The target is the YopX protein domain-containing protein from Lachnospiraceae bacterium 10-1.

Target sequence: MGVILFRGKCIEGADSGKWVKGYVSGPCATDTEKGIVSYYFRAVESWGGTKQCMISAETICLCTGKEYMDGETAYEGDIFESQAGGQLMILRFGTYQAYCPVDETYMDSVGFYAECEGYPDMPIGDLKDYALKVGNIFDNPELLRK

Starting minibinder sequence: DRLYAGLSADEKAQLEQAIRDTARVVGLSEAEITEMDVTEVRDDDDPDLIVVDVDLYLRWGEYEALFLLNIPVERDQ

In silico complex, binder last:
């Protein structure tokens, strides 16, 4: 049984603004209109010891268990570039419409997919064969303009 | 799970709702709960609250995630 980690952006302390990896714990804070807005992570890698980090809930990203061409681990919310075609894509997780040639129709699939403007959603495949990370939707929203 | 069985129906409903809220926040609303273990029920500084510690496993397809939740729940009575 493989238990995957999440990444999240730390919002307090010396690591504020930094991405950390860990298991989700908490919840911590709620907002009257937004609901739960922060969680703790229990970091699997010690920062001089065992560490708990407060994470913005919006930044919690699933790990895909896959790597890009350069060996970096891929997470939900990454912006990556196909080296075959040069398109920028967003790594998403959820239900998407995948074309099934056997049934000649689109089928609901649940999983990680690539979102690319002007293209149907596609499973991410083996990112190490074609993709490099260029940013993420939280730190680099400017990559998604235009 | 002996600690879970000791919660009132209202306390259980609050716990379940918080778990579903967490799954929704992380984008796993359709994930299956494969294991939920209440590991501790403890008092909070607010006397109207208890805190329920839960080890929660969610599965979707071939993936699984562990959550180590500390959920405040209003006491029943």
């Amino acid at each position: 049984m493989g238990v995957i980690l999440f990444r999240g952006k730390c919002i307090e302390g010396a690591d504020s603004g930094k991405w950390v990896k860990g298991y989700v714990s908490g919840p911590c804070a709620t907002d009257t209109e937004k609901g739960i807005v922060s969680y703790y992570f229990r970091a699997v890698e010690s920062w001089g010891g065992t560490k708990q980090c407060m994470i913005s809930a919006e930044t919690i990203c699933l790990c895909t268990g896959k790597e890009y061409m350069d060996g970096e681990t891929a997470y939900e919310g990454d912006i990556f570039e196909s080296q075959a075609g040069g398109q920028l894509m967003i790594l998403r997780f959820g239900t998407y419409q995948a074309y099934c040639p056997v049934d000649e129709t689109y089928m609901d699939s649940v999983g990680f997919y690539a979102e690319c403007e002007g293209y149907p959603d596609m499973p991410i495949g083996d990112l190490k064969d074609y993709a490099l990370k260029v940013g993420n939707i939280f730190d680099n929203p400017e990559l998604l303009r235009k | 799970d002996r600690l879970y069985a000791g919660l009132s129906a209202d306390e259980k409903a609050q716990l379940e709702q918080a778990i579903r809220d967490t799954a929704r926040v992380v984008g796993l609303s359709e994930a299956e709960i494969t294991e939920m273990d209440v590991t501790e029920v403890r008092d909070d500084d607010d006397p109207d609250l208890i805190v329920v510690d839960v080890d929660l496993y969610l599965r979707w397809g071939e993936y699984e995630a562990l959550f180590l939740l500390n959920i405040p729940v209003e006491r029943d009575q």

All structures and effects on binding here are a prediction model's presumably reasonable guesses, not measurements.

Does changing binder Ala65 to Met and Asn70 to Asp improve predicted binding?

Result: Yes, and this design becomes the running best. The pose shifts, and Met65, on the binder's third strand, rests against target Ile4, whereas alanine met target Phe6. Asp70 keeps the backbone hydrogen bond to target Gly26 and adds a hydrogen bond to target Ser25. Either substitution could be responsible.

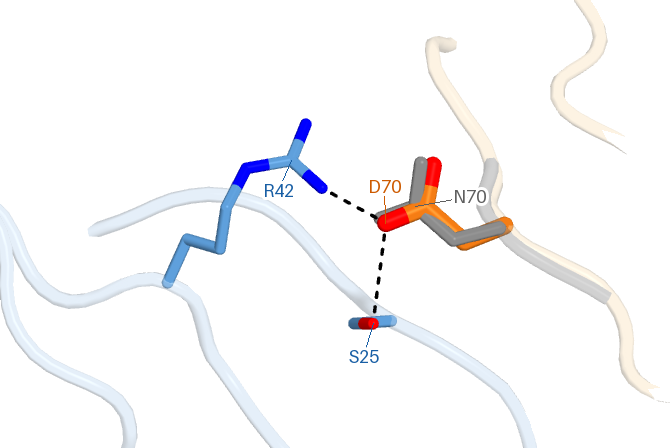
Binder Asn70 to Asp near target Ser25 and Arg42, with the old side chain gray, the new one orange and target residues blue. Each close-up shows one of several predicted models, with close polar atoms joined by dashes; the text counts only contacts that most of the models share.

How does the Asp21 to Glu design compare with the running best in predicted affinity?

Result: It matches closely, and the running best stands. From the binder's second helix, both acidic side chains touch target Ile36, so the extra length seems to add little.

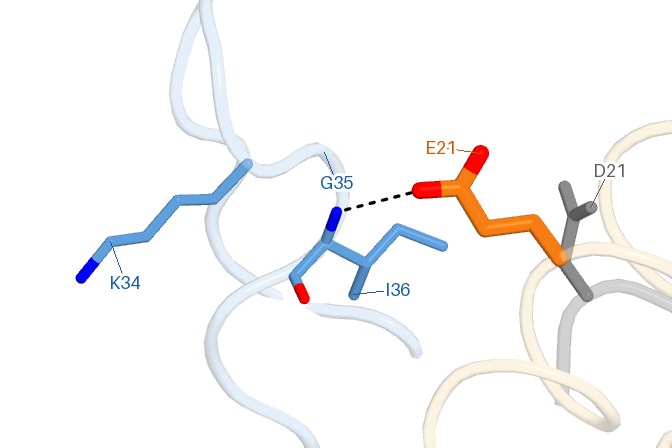
Asp21 to Glu beside target Lys34, Gly35 and Ile36.

How is the computed favourability of binding affected by Leu28 to Val, Leu58 to Val, Leu66 to Asn and Asp70 to Gly?

Result: It drops sharply, and no reliable pose emerges. Binder Leu28 had reached from a loop to target Leu62 and Phe93, and binder Leu66 had covered target Met1 and Val3. Shorter or polar replacements may serve these greasy patches poorly, while glycine has no side chain to offer target Ser25.

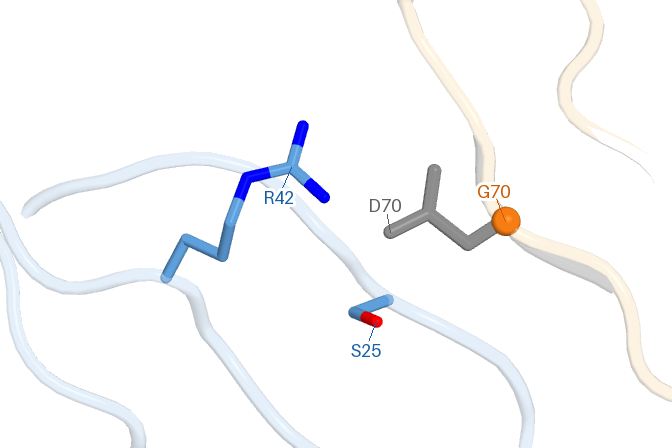
Asp70 to Gly near target Ser25 and Arg42.

With Phe67 to Asn, would you expect a stronger or weaker binder?

Result: Much weaker, with no dependable placement in the model. Phe67, on the binder's third strand, had nestled against target Ile4, Phe6 and Val24. A small polar amide probably cannot replace an aromatic ring in such nonpolar surroundings.

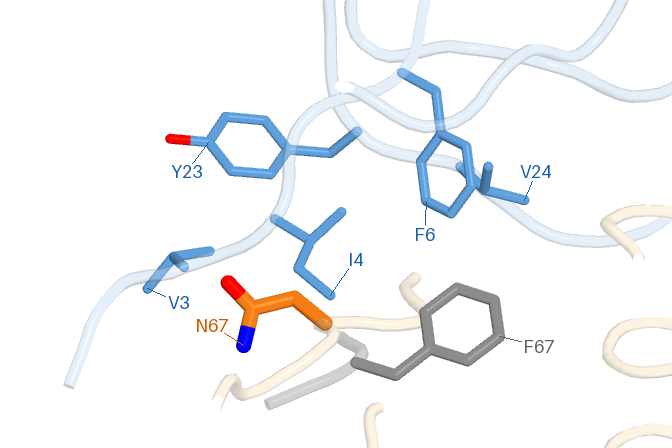
Phe67 to Asn among target Ile4, Phe6 and Val24.

Is the design with Val26 to Tyr and Glu30 to Asp predicted to be the better binder?

Result: No, predicted far worse, and its pose is uncertain. Val26, on the binder's second helix, had contacted target Phe6 and Ile60, while binder Glu30 only grazed target Thr95 from a loop. That makes the bulky tyrosine the likelier cause.

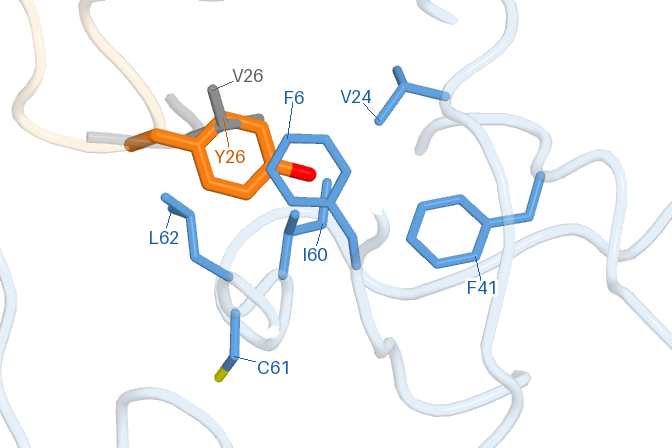
Val26 to Tyr near target Phe6, Val24 and Ile60.

With Gly61 to Phe and Leu69 to Val, is modelled binding tightened or loosened?

Result: Loosened, by the look of it. Phe61, in a binder loop, gains contact with target Val110, but the shorter Val69 hardly reaches target Val24. Binder Thr22 also loses its hydrogen bond to target Tyr39. The losses apparently outweigh the gain.

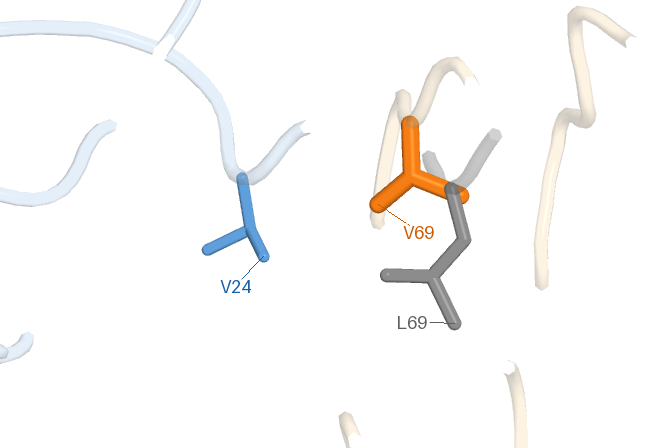
Leu69 to Val beside target Val24.

Do Val26 to Lys, Leu28 to Phe, Ile71 to Trp and Pro72 to Leu improve predicted binding?

Result: No, a large regression, leaving no trustworthy pose. Lysine brings a charge to where valine met nonpolar target Phe6 and Ile60, which is plausibly costly. The other substitutions all add bulk and may share the blame.

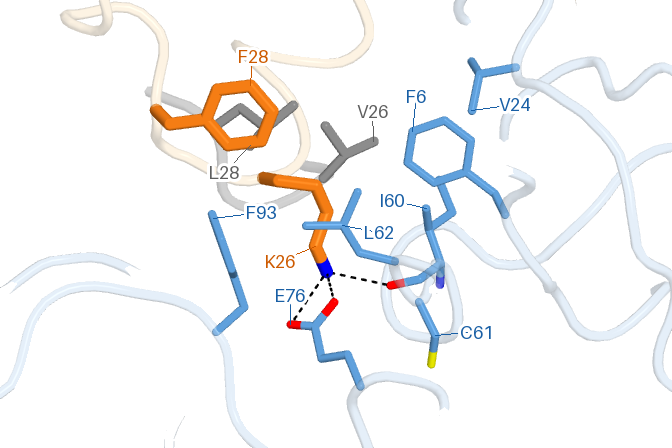
Val26 to Lys and Leu28 to Phe near target Phe6, Ile60, Leu62 and Phe93.

How does Val26 to Tyr alone compare with the running best in predicted affinity?

Result: It falls far short, and the model cannot place it reliably. Tyrosine is thus harmful even without the substitution at binder position 30. The space by target Phe6 and Ile60 seems to suit a compact hydrophobic side chain.

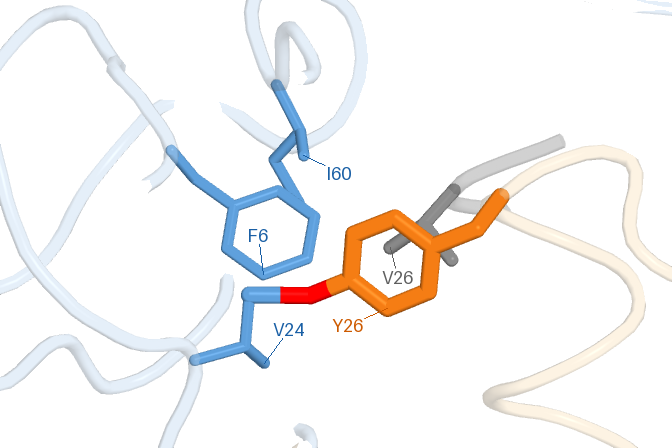
Val26 to Tyr with target Phe6, Val24 and Ile60.

What happens to the computed favourability of binding with Val25 to Ala, Tyr57 to Gln, Glu64 to Thr and Leu66 to Ile?

Result: It goes down. On the binder's helix, Ala25 still meets target Tyr39 but no longer reaches target Ala57. The three strand substitutions each give up packing against target Met1. Thinner coverage of both areas probably contributes.

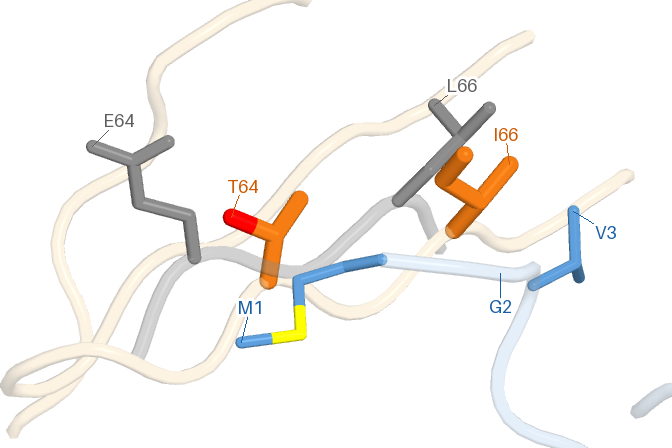
Leu66 to Ile and Glu64 to Thr beside target Met1, Gly2 and Val3.

Would you expect Tyr57 to Glu with Leu69 to His to give a stronger or weaker binder?

Result: Weaker, in the prediction. Binder Glu57 still touches target Met1, though a carboxylate is presumably a poorer partner for methionine than a ring. Binder His69 gains a backbone hydrogen bond to target Gly26 but loses leucine's nonpolar contact with target Val24.

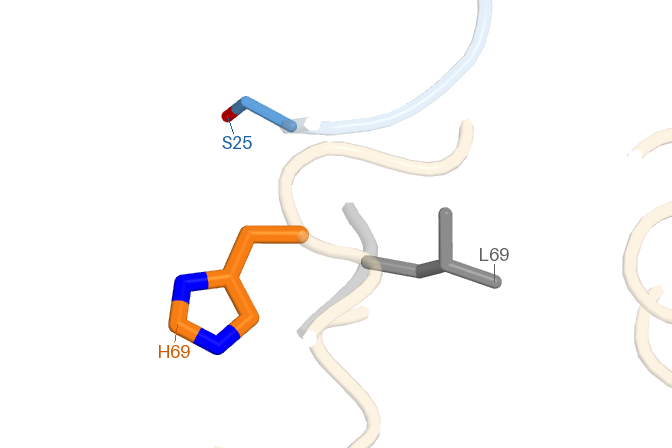
Leu69 to His beside target Ser25.

Is the Leu68 to Phe design predicted to be the better binder?

Result: Yes, predicted better, and it becomes the running best. Leucine on the binder's third strand lay against target Val3 and Tyr23. In a shifted pose, phenylalanine meets target Tyr23 and Arg42, while its backbone hydrogen-bonds to target Val24 and Ser25. A flat ring suits tyrosine and arginine neighbours, and may help the strands pair.

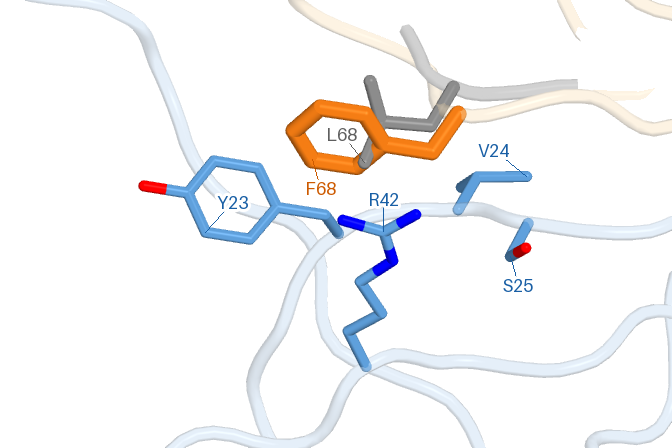
Leu68 to Phe among target Tyr23, Val24, Ser25 and Arg42.

With Tyr63 to Phe and Asp70 to Arg, is modelled binding tightened or loosened?

Result: Loosened, it appears. Binder Phe63 keeps tyrosine's contacts with target Ile4, Phe93, Gly111 and Phe112. The likelier culprit is binder Arg70, which loses the hydrogen bonding to target Gly26 and puts a positive charge near target Arg42.

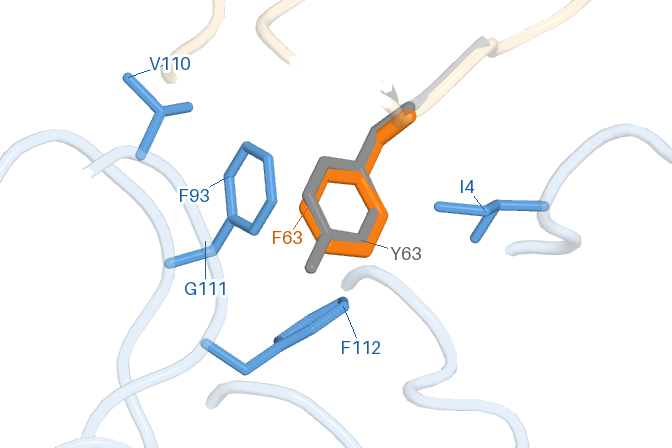
Tyr63 to Phe near target Ile4, Phe93, Gly111 and Phe112.

Do Asp21 to Glu, Val25 to Ile, Met65 to Gly and Asp70 to Asn improve predicted binding?

Result: Yes, and all four pass into the running best. The pose shifts, and binder Glu21 and Ile25 both settle against target Ile36, with the larger isoleucine retaining target Tyr39 and Ala57. Glycine gives up methionine's packing, and the backbone of binder Asn70 pairs with target Ser25 instead of Gly26. Fuller helix packing may explain the gain, but no substitution can be credited alone.

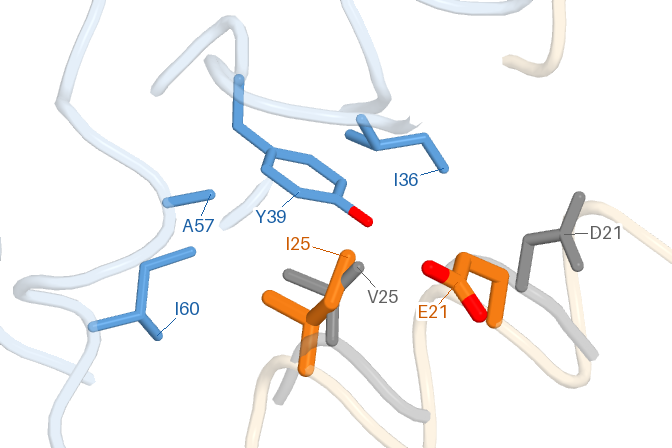
Val25 to Ile and Asp21 to Glu near target Ile36, Tyr39 and Ala57.

How does a design with Glu21 to Ser, Trp60 to Met, Glu64 to Ile and Gly65 to Tyr compare with the running best in predicted affinity?

Result: It falls far short. In a shifted pose, binder Tyr65 gains contact with target Ile4, Phe6 and Leu62. However, serine lets go of target Ile36, methionine loses tryptophan's contact with target Ile4, and isoleucine only brushes target Met1. The new ring apparently cannot compensate, and may itself displace the binder.

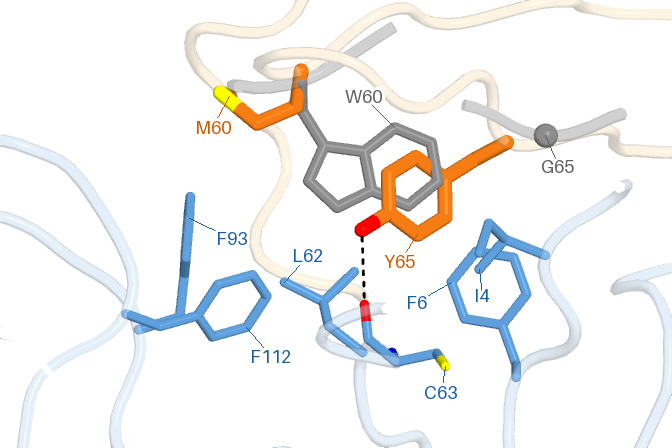
Gly65 to Tyr and Trp60 to Met near target Ile4, Phe6, Leu62 and Phe93.

How is the computed favourability of binding affected by Leu69 to Ile and Asn70 to Ala?

Result: It falls steeply, and the pose is unresolved. Binder Leu69 had only skimmed the target, and binder Asn70 had bonded to target Ser25 through backbone atoms that alanine also has. These contacts do not explain so large a loss.

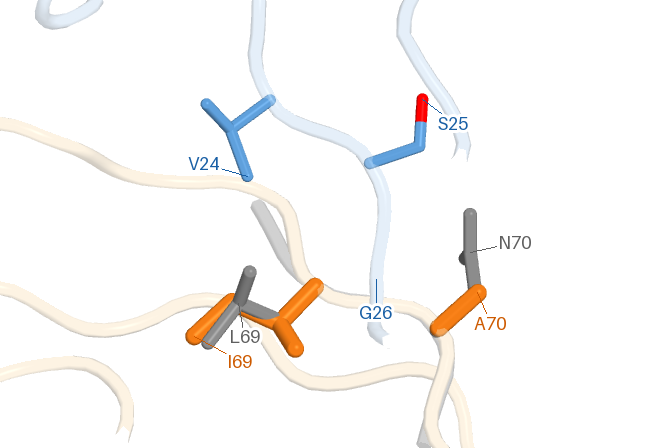
Asn70 to Ala and Leu69 to Ile beside target Val24, Ser25 and Gly26.

Given Tyr63 to Asn, Leu66 to Met, Phe68 to Tyr and Pro72 to Ala, would you expect a stronger or weaker binder?

Result: Much weaker, as modelled. Along the binder's third strand, Asn63 loses target Gly111 and Phe112, and Ala72 loses target Pro27. Binder Met66 keeps its backbone pairing but packs less widely, while binder Tyr68 still meets target Val3. Lost packing at both ends of the strand is a plausible cause.

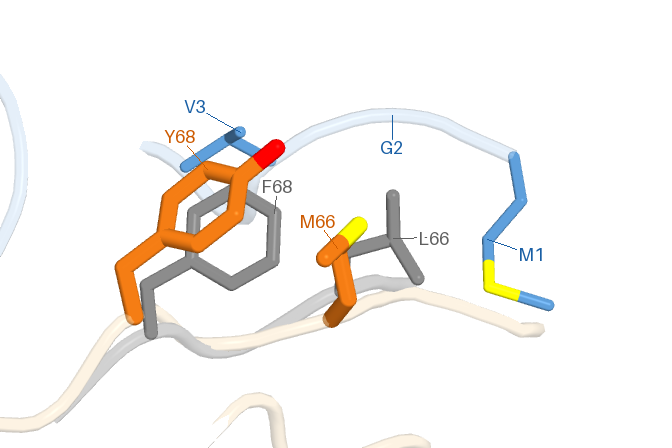
Leu66 to Met and Phe68 to Tyr beside target Met1, Gly2 and Val3.

Is the design with Thr22 to Tyr, Trp60 to Met, Leu66 to Met and Pro72 to Trp predicted to be the better binder?

Result: No, predicted far worse, and it docks differently. Binder Thr22 had hydrogen-bonded to target Tyr39, but its replacement sits against target Ile4, Phe6 and Leu62. Both new methionines scarcely reach the target, and backbone pairing with target Gly2 and Ile4 is lost at binder position 66. The rearrangement obscures each substitution's role.

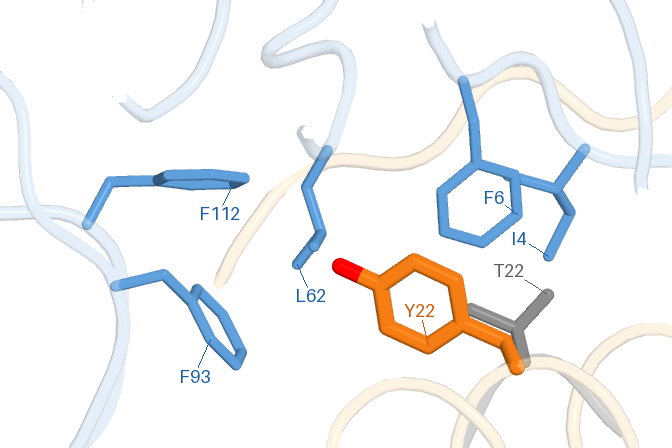
Thr22 to Tyr near target Ile4, Phe6 and Leu62.

The best design overall differs from the start by Asp21 to Glu, Val25 to Ile, Ala65 to Gly and Leu68 to Phe, with position 70 back to Asn. It is predicted to bind far better than the start, through a confidently modelled interface.

Its sequence: DRLYAGLSADEKAQLEQAIRETARIVGLSEAEITEMDVTEVRDDDDPDLIVVDVDLYLRWGEYEGLFFLNIPVERDQ

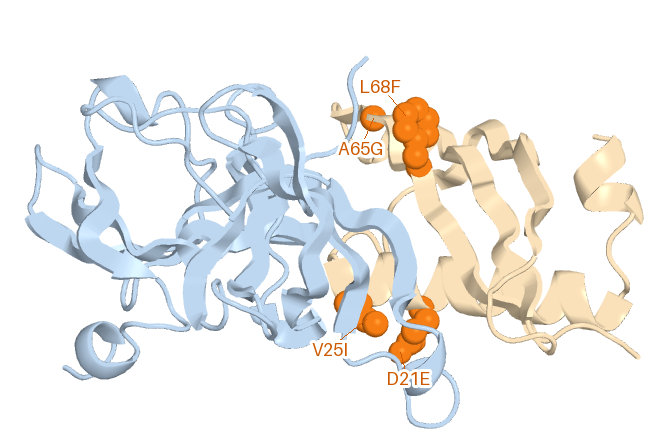
The whole final complex, with the target pale blue, the binder pale orange and side chains that differ from the start as orange spheres.

What does this target want from a binder?

The predictions favour a strand whose backbone pairs with target Gly2, Ile4 and Ser25, supported by hydrophobic side chains. Binder Phe67 against target Phe6 and Val24 matters greatly, and Phe beats Leu at binder position 68. On the helix, they favour compact Val26 against target Phe6 and Ile60.

Combined substitutions give weaker support for keeping binder Thr22 and Ile25 by target Tyr39, binder Leu28 and Trp60 by target Phe93, binder Tyr63 by target Phe112, and leucines at binder positions 66 and 69. Asn or Asp suits binder position 70. The predictions disfavour a bulky residue at binder position 26, a small polar one at 67 and, probably, positive charge near target Arg42.